Antibody Fv designs against [ribosomal protein bS18]-alanine N-acetyltransferase

Target, the enzyme from Betaproteobacteria: MSPADIDAVCVAEAALHPSPWTRGNFTDALLAGYDAYVMRQATGDLVAYGLVMQGVEEAELLNLSVLKKYQRQGFGALLCEHLIHRAKCRGALRMFLEVRAGNVAGRTLYQRLGFAEIGQRRGYYLNSDDQKEDAIVMAKTI

Starting Fv: VH: QVQLVQSGAEVKKPGASVKVSCKASGYFSKLTPVHWVRQAPGQGLEWIGEFRPKYGTANYNEKFKSKATMTVDTSTNTAYMELSSLRSEDTAVYYCASPDIYSRGNQLHYWGQGTLVTVSS VL: DIQMTQSPSSLSASVGDRVTITCSASSSVNYVYWYQQKPGKAPKLLIYDNNKLASGVPSRFSGSGSGTDYTFTISSLQPEDIATYYCQQDSSNPYTFGQGTKVEIK

Folding the sequences together gives this model.
């Protein structure tokens, strides 16, 4: 992911998530040197994007998103496996992520990729002003 | 194995501002919220709010919403709390604290050493 | 705001005594946490989710309760347990603490 990708990523983020990352969040991630990756078709169409923060022996998958017209085609698994491999090459021994409790597709994907539920933060997500949603924390040894 | 290291003590005059820092050892997790708690001399603990680094959003105690501003500098992996329009009753030790990544609730497992802010004329 | 009222506000007991501290919420809460704070130090989590012992915390510490009434117990007071103890709720913003209970050795 480069600065040239941010416009397309922000449009996709706003369409995909109830609480989207801001342009500032994405630009800060690039400036901080996070592993930010985009997947595009040969035509240039944005397919998916993901971000990983690398700690000392741990990595955090901060965002993994597949554009709606490309969902359910294995691109999420492909991108996630790629990001796991890159984090492992950088010395991470575990990867953590956080997913909305109601995001069944995301949780199923991560379970298939070997992530296990290790915790849950009560009321972490503020969806609309009139409801809260728990976060499920998952981890994988890599 | 998270250590939270805070900035040193501050002495300020009424009306001034102060910015307290909180840095995690190794890296600053984006998946755990950072809480701020104060303790006036000889008094109990008072929750100020929590900051969620992944989204850059805060959940303030309404009492402190106009007093405190919580931020994170991603490039330095440091959380900050700025207190504005200081008054003598703002004299307290200010702690940062966080749950661990395995926590299900807002139990504060890790604590900084505290930063004394003294407001006097 | 949910207010957390601890009782007693202070107590003095002998080594080996059973110590009981109560925390009463002004309205029903789901989860209460207990912290120990020694003079000049940051608080330390002892009990989470009403009755669960934090890692590395001695088994003489315990918690119980539900709704509005919560209890923290030291089964056999030790000299190193001299501290102020706080309860906290996280069911409603702000995540209020009790006023504290100071525990001393006779």
């Amino acid at each position: 992911m480069s600065p040239a990708d941010i416009d397309a990523v922000c449009v996709a983020e706003a369409a995909l998530h109830p609480s989207p990352w801001t342009r500032g969040n994405f630009t800060d991630a690039l400036l901080a040197g996070y592993d930010a990756y985009v997947m595009r078709q040969a035509t240039g169409d944005l397919v998916a994007y993901g971000l990983v923060m690398q700690g000392v022996e741990e990595a955090e998958l901060l965002n993994l998103s597949v554009l709606k017209k490309y969902q359910r085609q294995g691109f999420g698994a492909l991108l996630c496996e790629h990001l796991i491999h890159r984090a492992k090459c950088r010395g991470a021994l575990r990867m953590f992520l956080e997913v909305r409790a109601g995001n069944v597709a995301g949780r199923t994907l991560y379970q298939r990729l070997g992530f296990a539920e290790i915790g849950q933060r009560r009321g972490y997500y503020l969806n609309s002003d009139d409801q809260k949603e728990d976060a499920i924390v998952m981890a994988k040894t890599i | 194995q998270v250590q939270l290291v805070q900035s040193g003590a501050e002495v300020k005059k009424p009306g001034a501002s102060v910015k307290v820092s909180c840095k995690a050892s190794g890296y600053f997790s984006k998946l755990t919220p950072v809480h701020w708690v104060r303790q006036a001399p000889g008094q109990g603990l008072e929750w100020i709010g929590e900051f969620r680094p992944k989204y850059g959003t805060a959940n303030y105690n309404e009492k402190f919403k106009s007093k405190a501003t919580m931020t994170v500098d991603t490039s330095t992996n440091t959380a900050y709390m700025e207190l504005s329009s200081l008054r003598s009753e703002d004299t307290a030790v200010y702690y940062c604290a966080s749950p661990d990544i395995y926590s299900r609730g807002n139990q504060l497992h890790y604590w900084g050493q505290g930063t004394l802010v003294t407001v006097s004329s | 705001d949910i207010q957390m009222t601890q009782s007693p506000s202070s107590l003095s007991a002998s080594v080996g005594d059973r110590v009981t501290i109560t925390c009463s919420a002004s309205s029903s809460v789901n989860y209460v946490y207990w912290y120990q704070q020694k003079p000049g130090k940051a608080p330390k989590l002892l009990i989470y989710d009403n009755n669960k012992l934090a890692s590395g915390v001695p088994s003489r510490f315990s918690g119980s309760g539900s709704g509005t009434d919560y209890t923290f117990t030291i089964s056999s007071l030790q000299p190193e347990d001299i501290a102020t103890y706080y309860c906290q709720q996280d069911s409603s913003n702000p995540y209020t603490f009790g006023q504290g209970t100071k525990v001393e050795i006779k």

The site lay mainly on the target's strands. Heavy CDR-H1 covered hydrophobic target residues M53, L62 and F96 and the acidic E58, E60 and E98. Heavy CDR-H2 met target W21, Y124 and Y125, while CDR-H3 reached the target stretch from I118 to R122. The light chain gathered around target R122.

All structures and binding effects described here were computed, not measured. Antibody residues are marked heavy or light and numbered sequentially along each chain. Each mutant was compared with the template, meaning the best design up to that point.

The heavy S29G mutant was predicted to bind more weakly than the starting template. The serine, in CDR-H1, had hydrogen bonded to target E60, and the mutant could not be placed reliably on the target. Glycine removes the hydroxyl and loosens the backbone, either of which may have mattered.

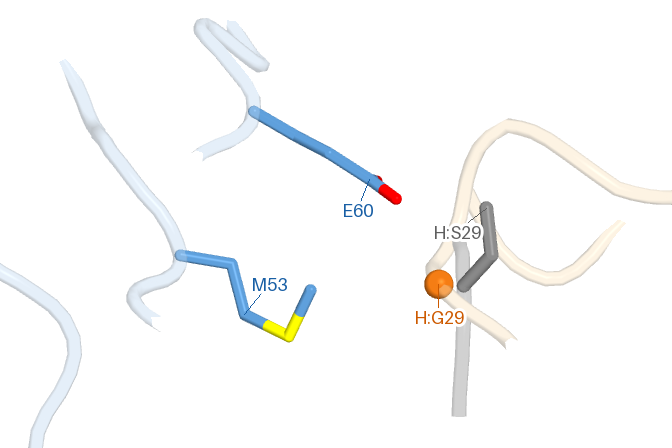
Heavy S29G near target M53 and E60, with the old side chain in gray, the new in orange and target residues in blue. Each close-up shows one of several predicted models, with close polar atoms joined by dashes; only those that persist from model to model count as bonds in the text.

Introducing heavy F28E, R52W and Y102K with light Y31W lowered the predicted affinity. Heavy F28 had only grazed target M53, but heavy R52 had bonded to the backbone of target Y124, heavy Y102 had bonded to target R94, and light Y31 had rested against target R122. With no dependable model of the complex, the loss could not be assigned to any one substitution.

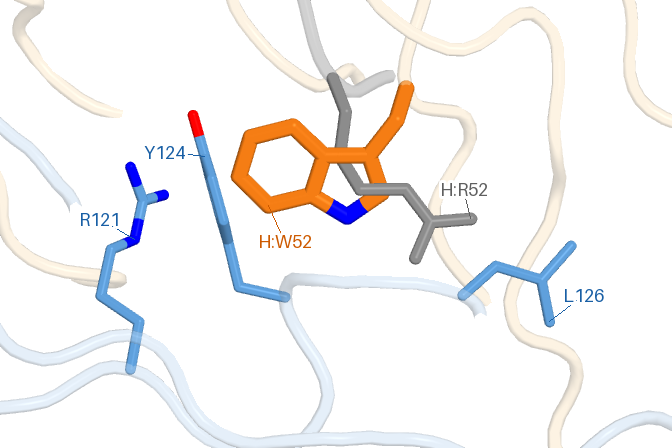
Heavy R52W with target R121, Y124 and L126.

Heavy R104Y, in CDR-H3, was expected to strengthen binding. The arginine had lain against target Q120 and shared a backbone hydrogen bond with target R122. The tyrosine stretched along target E117 to Q120 and hydrogen bonded to E117, while heavy S103 and G105 paired their backbones with that of target Q120. This closer fit along the strand probably explained the gain, and the mutant became the template.

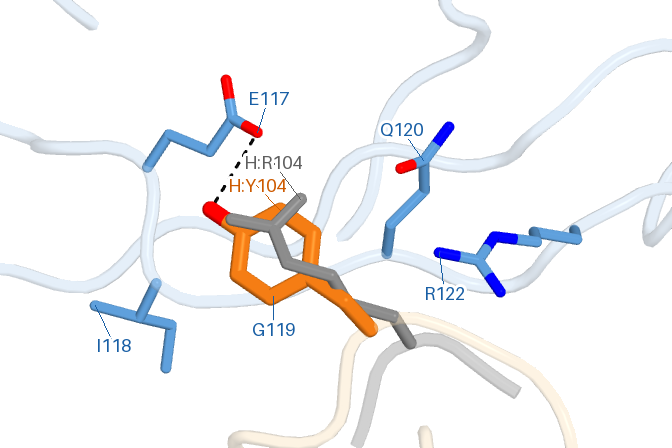
Heavy R104Y with target E117, I118, G119, Q120 and R122.

Against that template, the heavy F28G mutant was computed to bind far more weakly. The phenylalanine's marginal contact with target M53 did not explain so large a loss, and the mutant had no trustworthy pose. The residue may have supported the shape of CDR-H1.

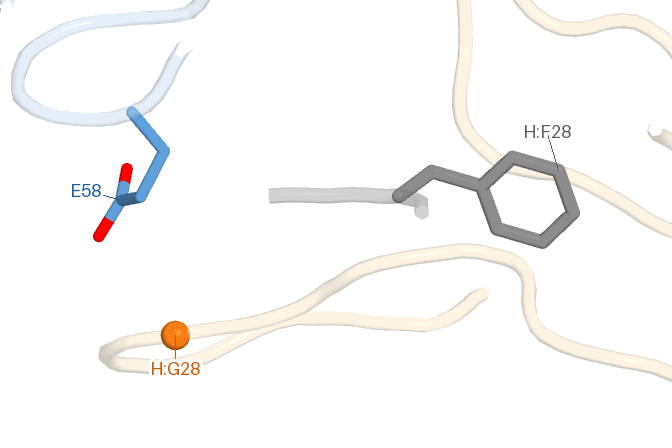
Heavy F28G, laid onto the earlier design's pose, with target E58.

Introducing heavy L31W sharply lowered the modelled affinity. This CDR-H1 leucine had nestled among target E60, F96, L97 and E98. No convincing arrangement emerged for the mutant, suggesting that the indole was too large for the space.

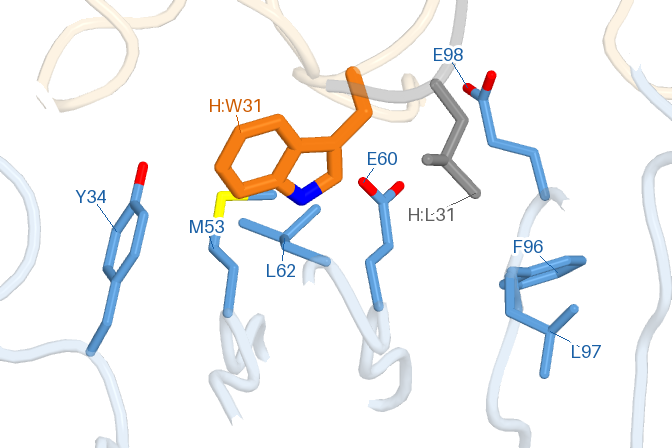
Heavy L31W, laid onto the earlier design's pose, with target Y34, M53, E60, L62, F96, L97 and E98.

Heavy K54N with heavy Y104R was predicted to weaken binding greatly. The CDR-H2 lysine had bonded to the backbone of target L62 and touched target E98, and the second substitution removed the tyrosine lying along target E117 to Q120. The mutant's placement was uncertain. The reversal likely contributed, but the cost of the shorter, neutral asparagine was not isolated.

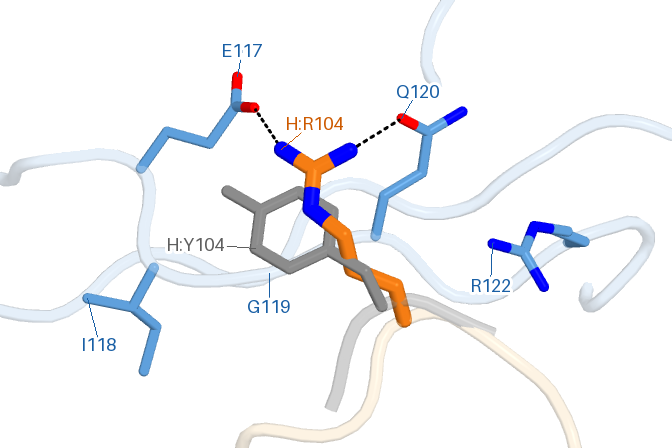
Heavy Y104R with target E117, I118, G119, Q120 and R122.

The mutant carrying heavy Y55F and P99A bound more weakly than the template in the prediction. Heavy F55 stayed against target Y124 and Y125 and gained a backbone hydrogen bond to target N25, but lacked the tyrosine's bond to Y125 and its contact with target W21. In CDR-H3, alanine lost the proline's faint contact with target R121 and may have relaxed the loop. Either substitution could have been responsible.

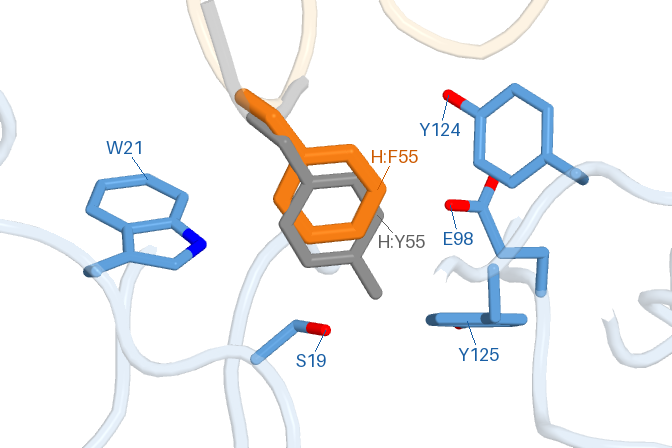
Heavy Y55F with target S19, W21, E98, Y124 and Y125.

Introducing heavy R52K and G56S into CDR-H2 raised the predicted affinity. Lysine preserved the arginine's contact with target Y124, including the bond to its backbone. Serine added a hydrogen bond to target N25 where glycine had made no lasting contact, and framework residue heavy T74 met target D28. The new bond was a plausible cause, though untested alone. Both substitutions entered the template.

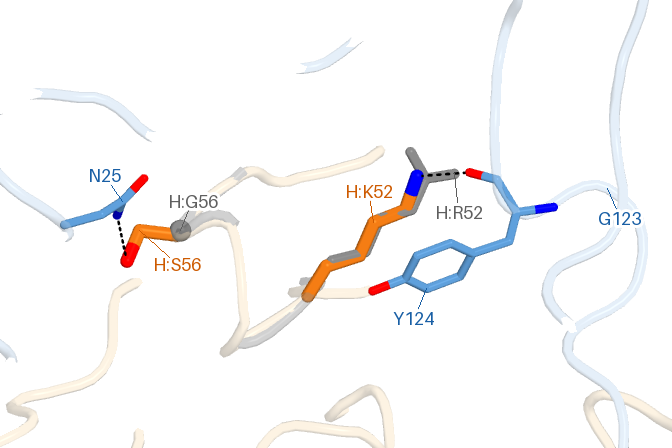
Heavy R52K and G56S with target N25, G123 and Y124.

Light Y95W, in CDR-L3, was computed to strengthen binding. Neither ring held steady contact with the target, so the effect was presumably indirect, perhaps through support of neighbouring loops. Heavy D100 gained a backbone hydrogen bond to target R121 as heavy L31 lost its own, and heavy N106 settled against target R122. The tryptophan was carried forward.

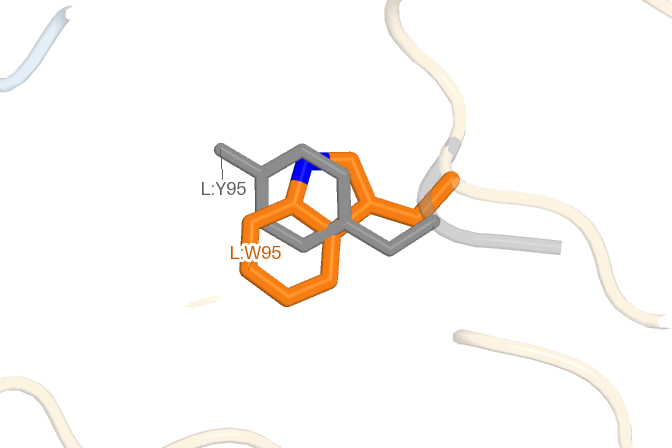
Light Y95W, with no target residue close enough to be drawn.

Relative to the updated template, the heavy S29R mutant was predicted to bind far more weakly. Arginine formed salt bridges with target E60 and E98, but it also approached the positively charged target R121, and heavy Y27 lost its hydrogen bond to target E60. Together with the glycine result, this suggested that the position needed a small polar side chain.

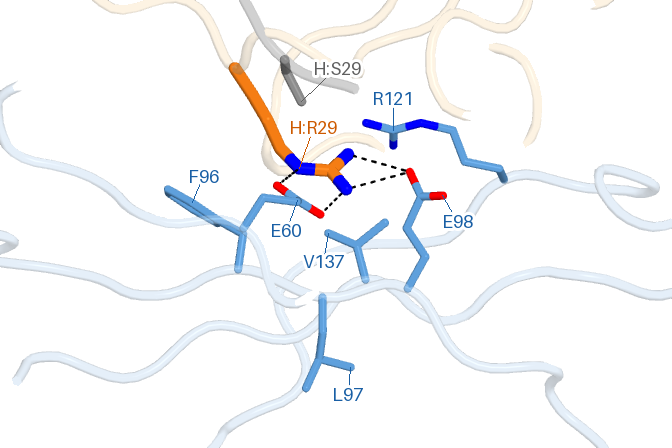
Heavy S29R with target E60, F96, L97, E98, R121 and V137.

Introducing heavy K30L, T32V and V34I with light S91E raised the computed affinity. Heavy L30 kept the lysine's contacts with target Y34, M53 and L62, a hydrophobic patch that plausibly preferred an uncharged partner. Heavy V32 still only brushed target R121, heavy I34 made no stable contact, and light E91 just reached target K132. Elsewhere, light D90 gained a salt bridge with target R122, heavy Y27 shifted from target M53 and G55 to F96, and heavy Y55 lost its bond to target Y125. All four substitutions joined the template, their separate effects unresolved.

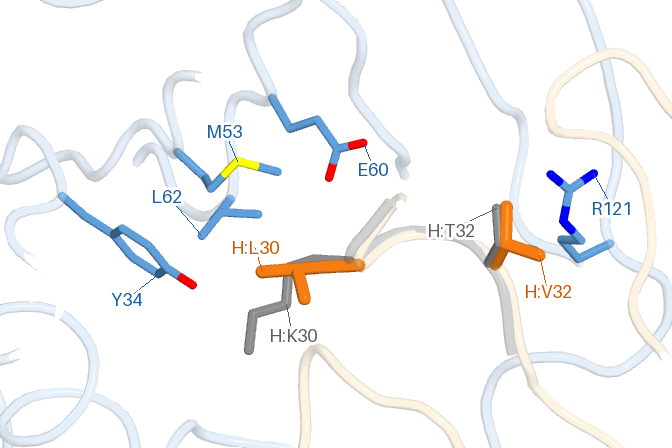
Heavy K30L and T32V with target Y34, M53, E60, L62 and R121.

Heavy K52L was expected to weaken binding. Leucine still leaned on target Y124 but could not donate the hydrogen bond that both lysine and arginine had made to its backbone. Nonpolar contact alone was apparently a poor replacement.

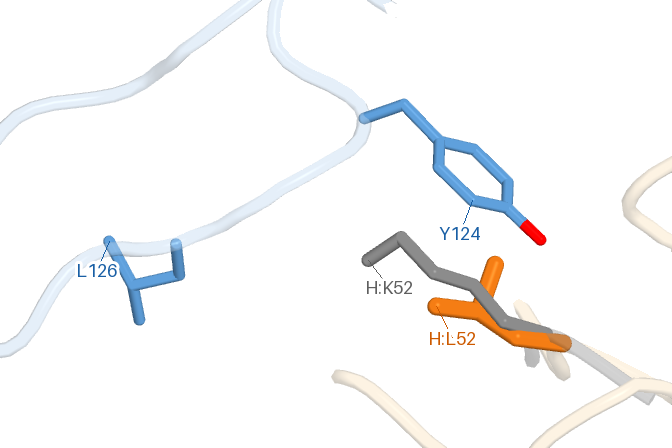
Heavy K52L with target Y124 and L126.

The mutant combining heavy Y27W and I101T was modelled as binding far more weakly than the template. Tryptophan reached target M53 and G55 but gave up the tyrosine's bond to target E60 and its contact with target F96. Threonine, in CDR-H3, also lost F96, along with a backbone bond to target R121, and heavy S103 lost its bonds to target Q120 and R121. Both loops were disturbed, so neither substitution could be singled out.

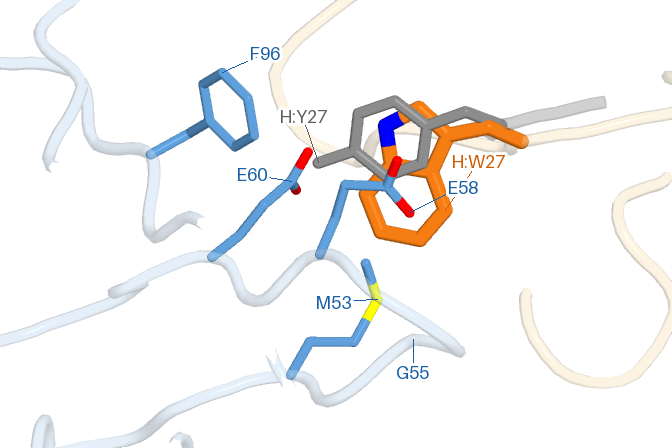
Heavy Y27W with target M53, G55, E58, E60 and F96.

Introducing heavy Y55L lowered the predicted affinity. Leucine retained target Y124 and Y125 but lost target W21, while heavy K54 left target W21 and L62 to bond with target Y125 and the E98 backbone. Phenylalanine at heavy 55 had also lost W21, so that contact may have been part of tyrosine's advantage.

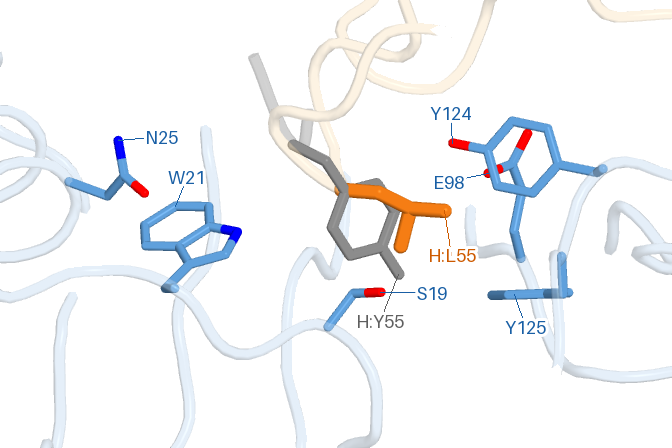
Heavy Y55L with target S19, W21, N25, E98, Y124 and Y125.

The best design overall carried heavy K30L, T32V, V34I, R52K, G56S and R104Y with light S91E and Y95W. It was predicted to bind far more tightly than the starting Fv, and its interface was modelled with confidence.

Final Fv: VH: QVQLVQSGAEVKKPGASVKVSCKASGYFSLLVPIHWVRQAPGQGLEWIGEFKPKYSTANYNEKFKSKATMTVDTSTNTAYMELSSLRSEDTAVYYCASPDIYSYGNQLHYWGQGTLVTVSS VL: DIQMTQSPSSLSASVGDRVTITCSASSSVNYVYWYQQKPGKAPKLLIYDNNKLASGVPSRFSGSGSGTDYTFTISSLQPEDIATYYCQQDESNPWTFGQGTKVEIK

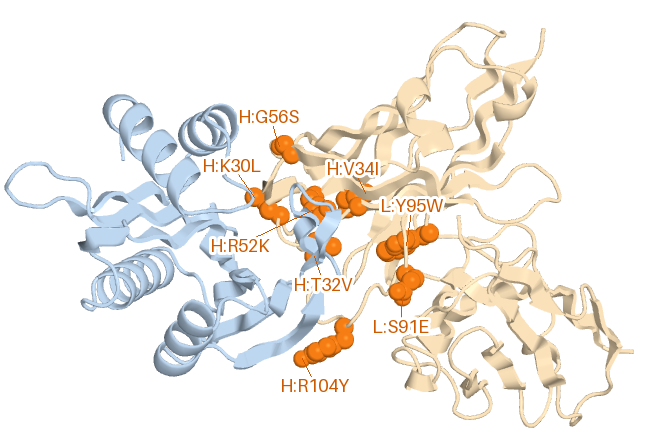
The whole final complex, with the target in pale blue, the binder in pale orange and side chains that differ from the start as orange spheres.

In CDR-H1, the predictions favored hydroxyl side chains at heavy 27 and 29, tyrosine and serine, bonding to target E60, with leucines at heavy 30 and 31 covering the adjacent hydrophobic surface. In CDR-H2 they favored a long hydrogen bond donor at heavy 52 and tyrosine at heavy 55 among the target's aromatic rings, accompanied by heavy K54 and S56. In CDR-H3 they favored tyrosine at heavy 104, with the flanking backbone paired to target Q120 and heavy I101 and Y102 against target F96. Light Y31, Y33, D49 and D90 supplied aromatic and acidic partners for target R122, and light W95 appeared to help indirectly.

The predictions argued against glycine at heavy 28 or 29, arginine at heavy 29, tryptophan at heavy 31, leucine at heavy 52 or 55, and heavy Y27W combined with I101T. New salt bridges did not guarantee a predicted gain, and residues with little target contact could still matter greatly.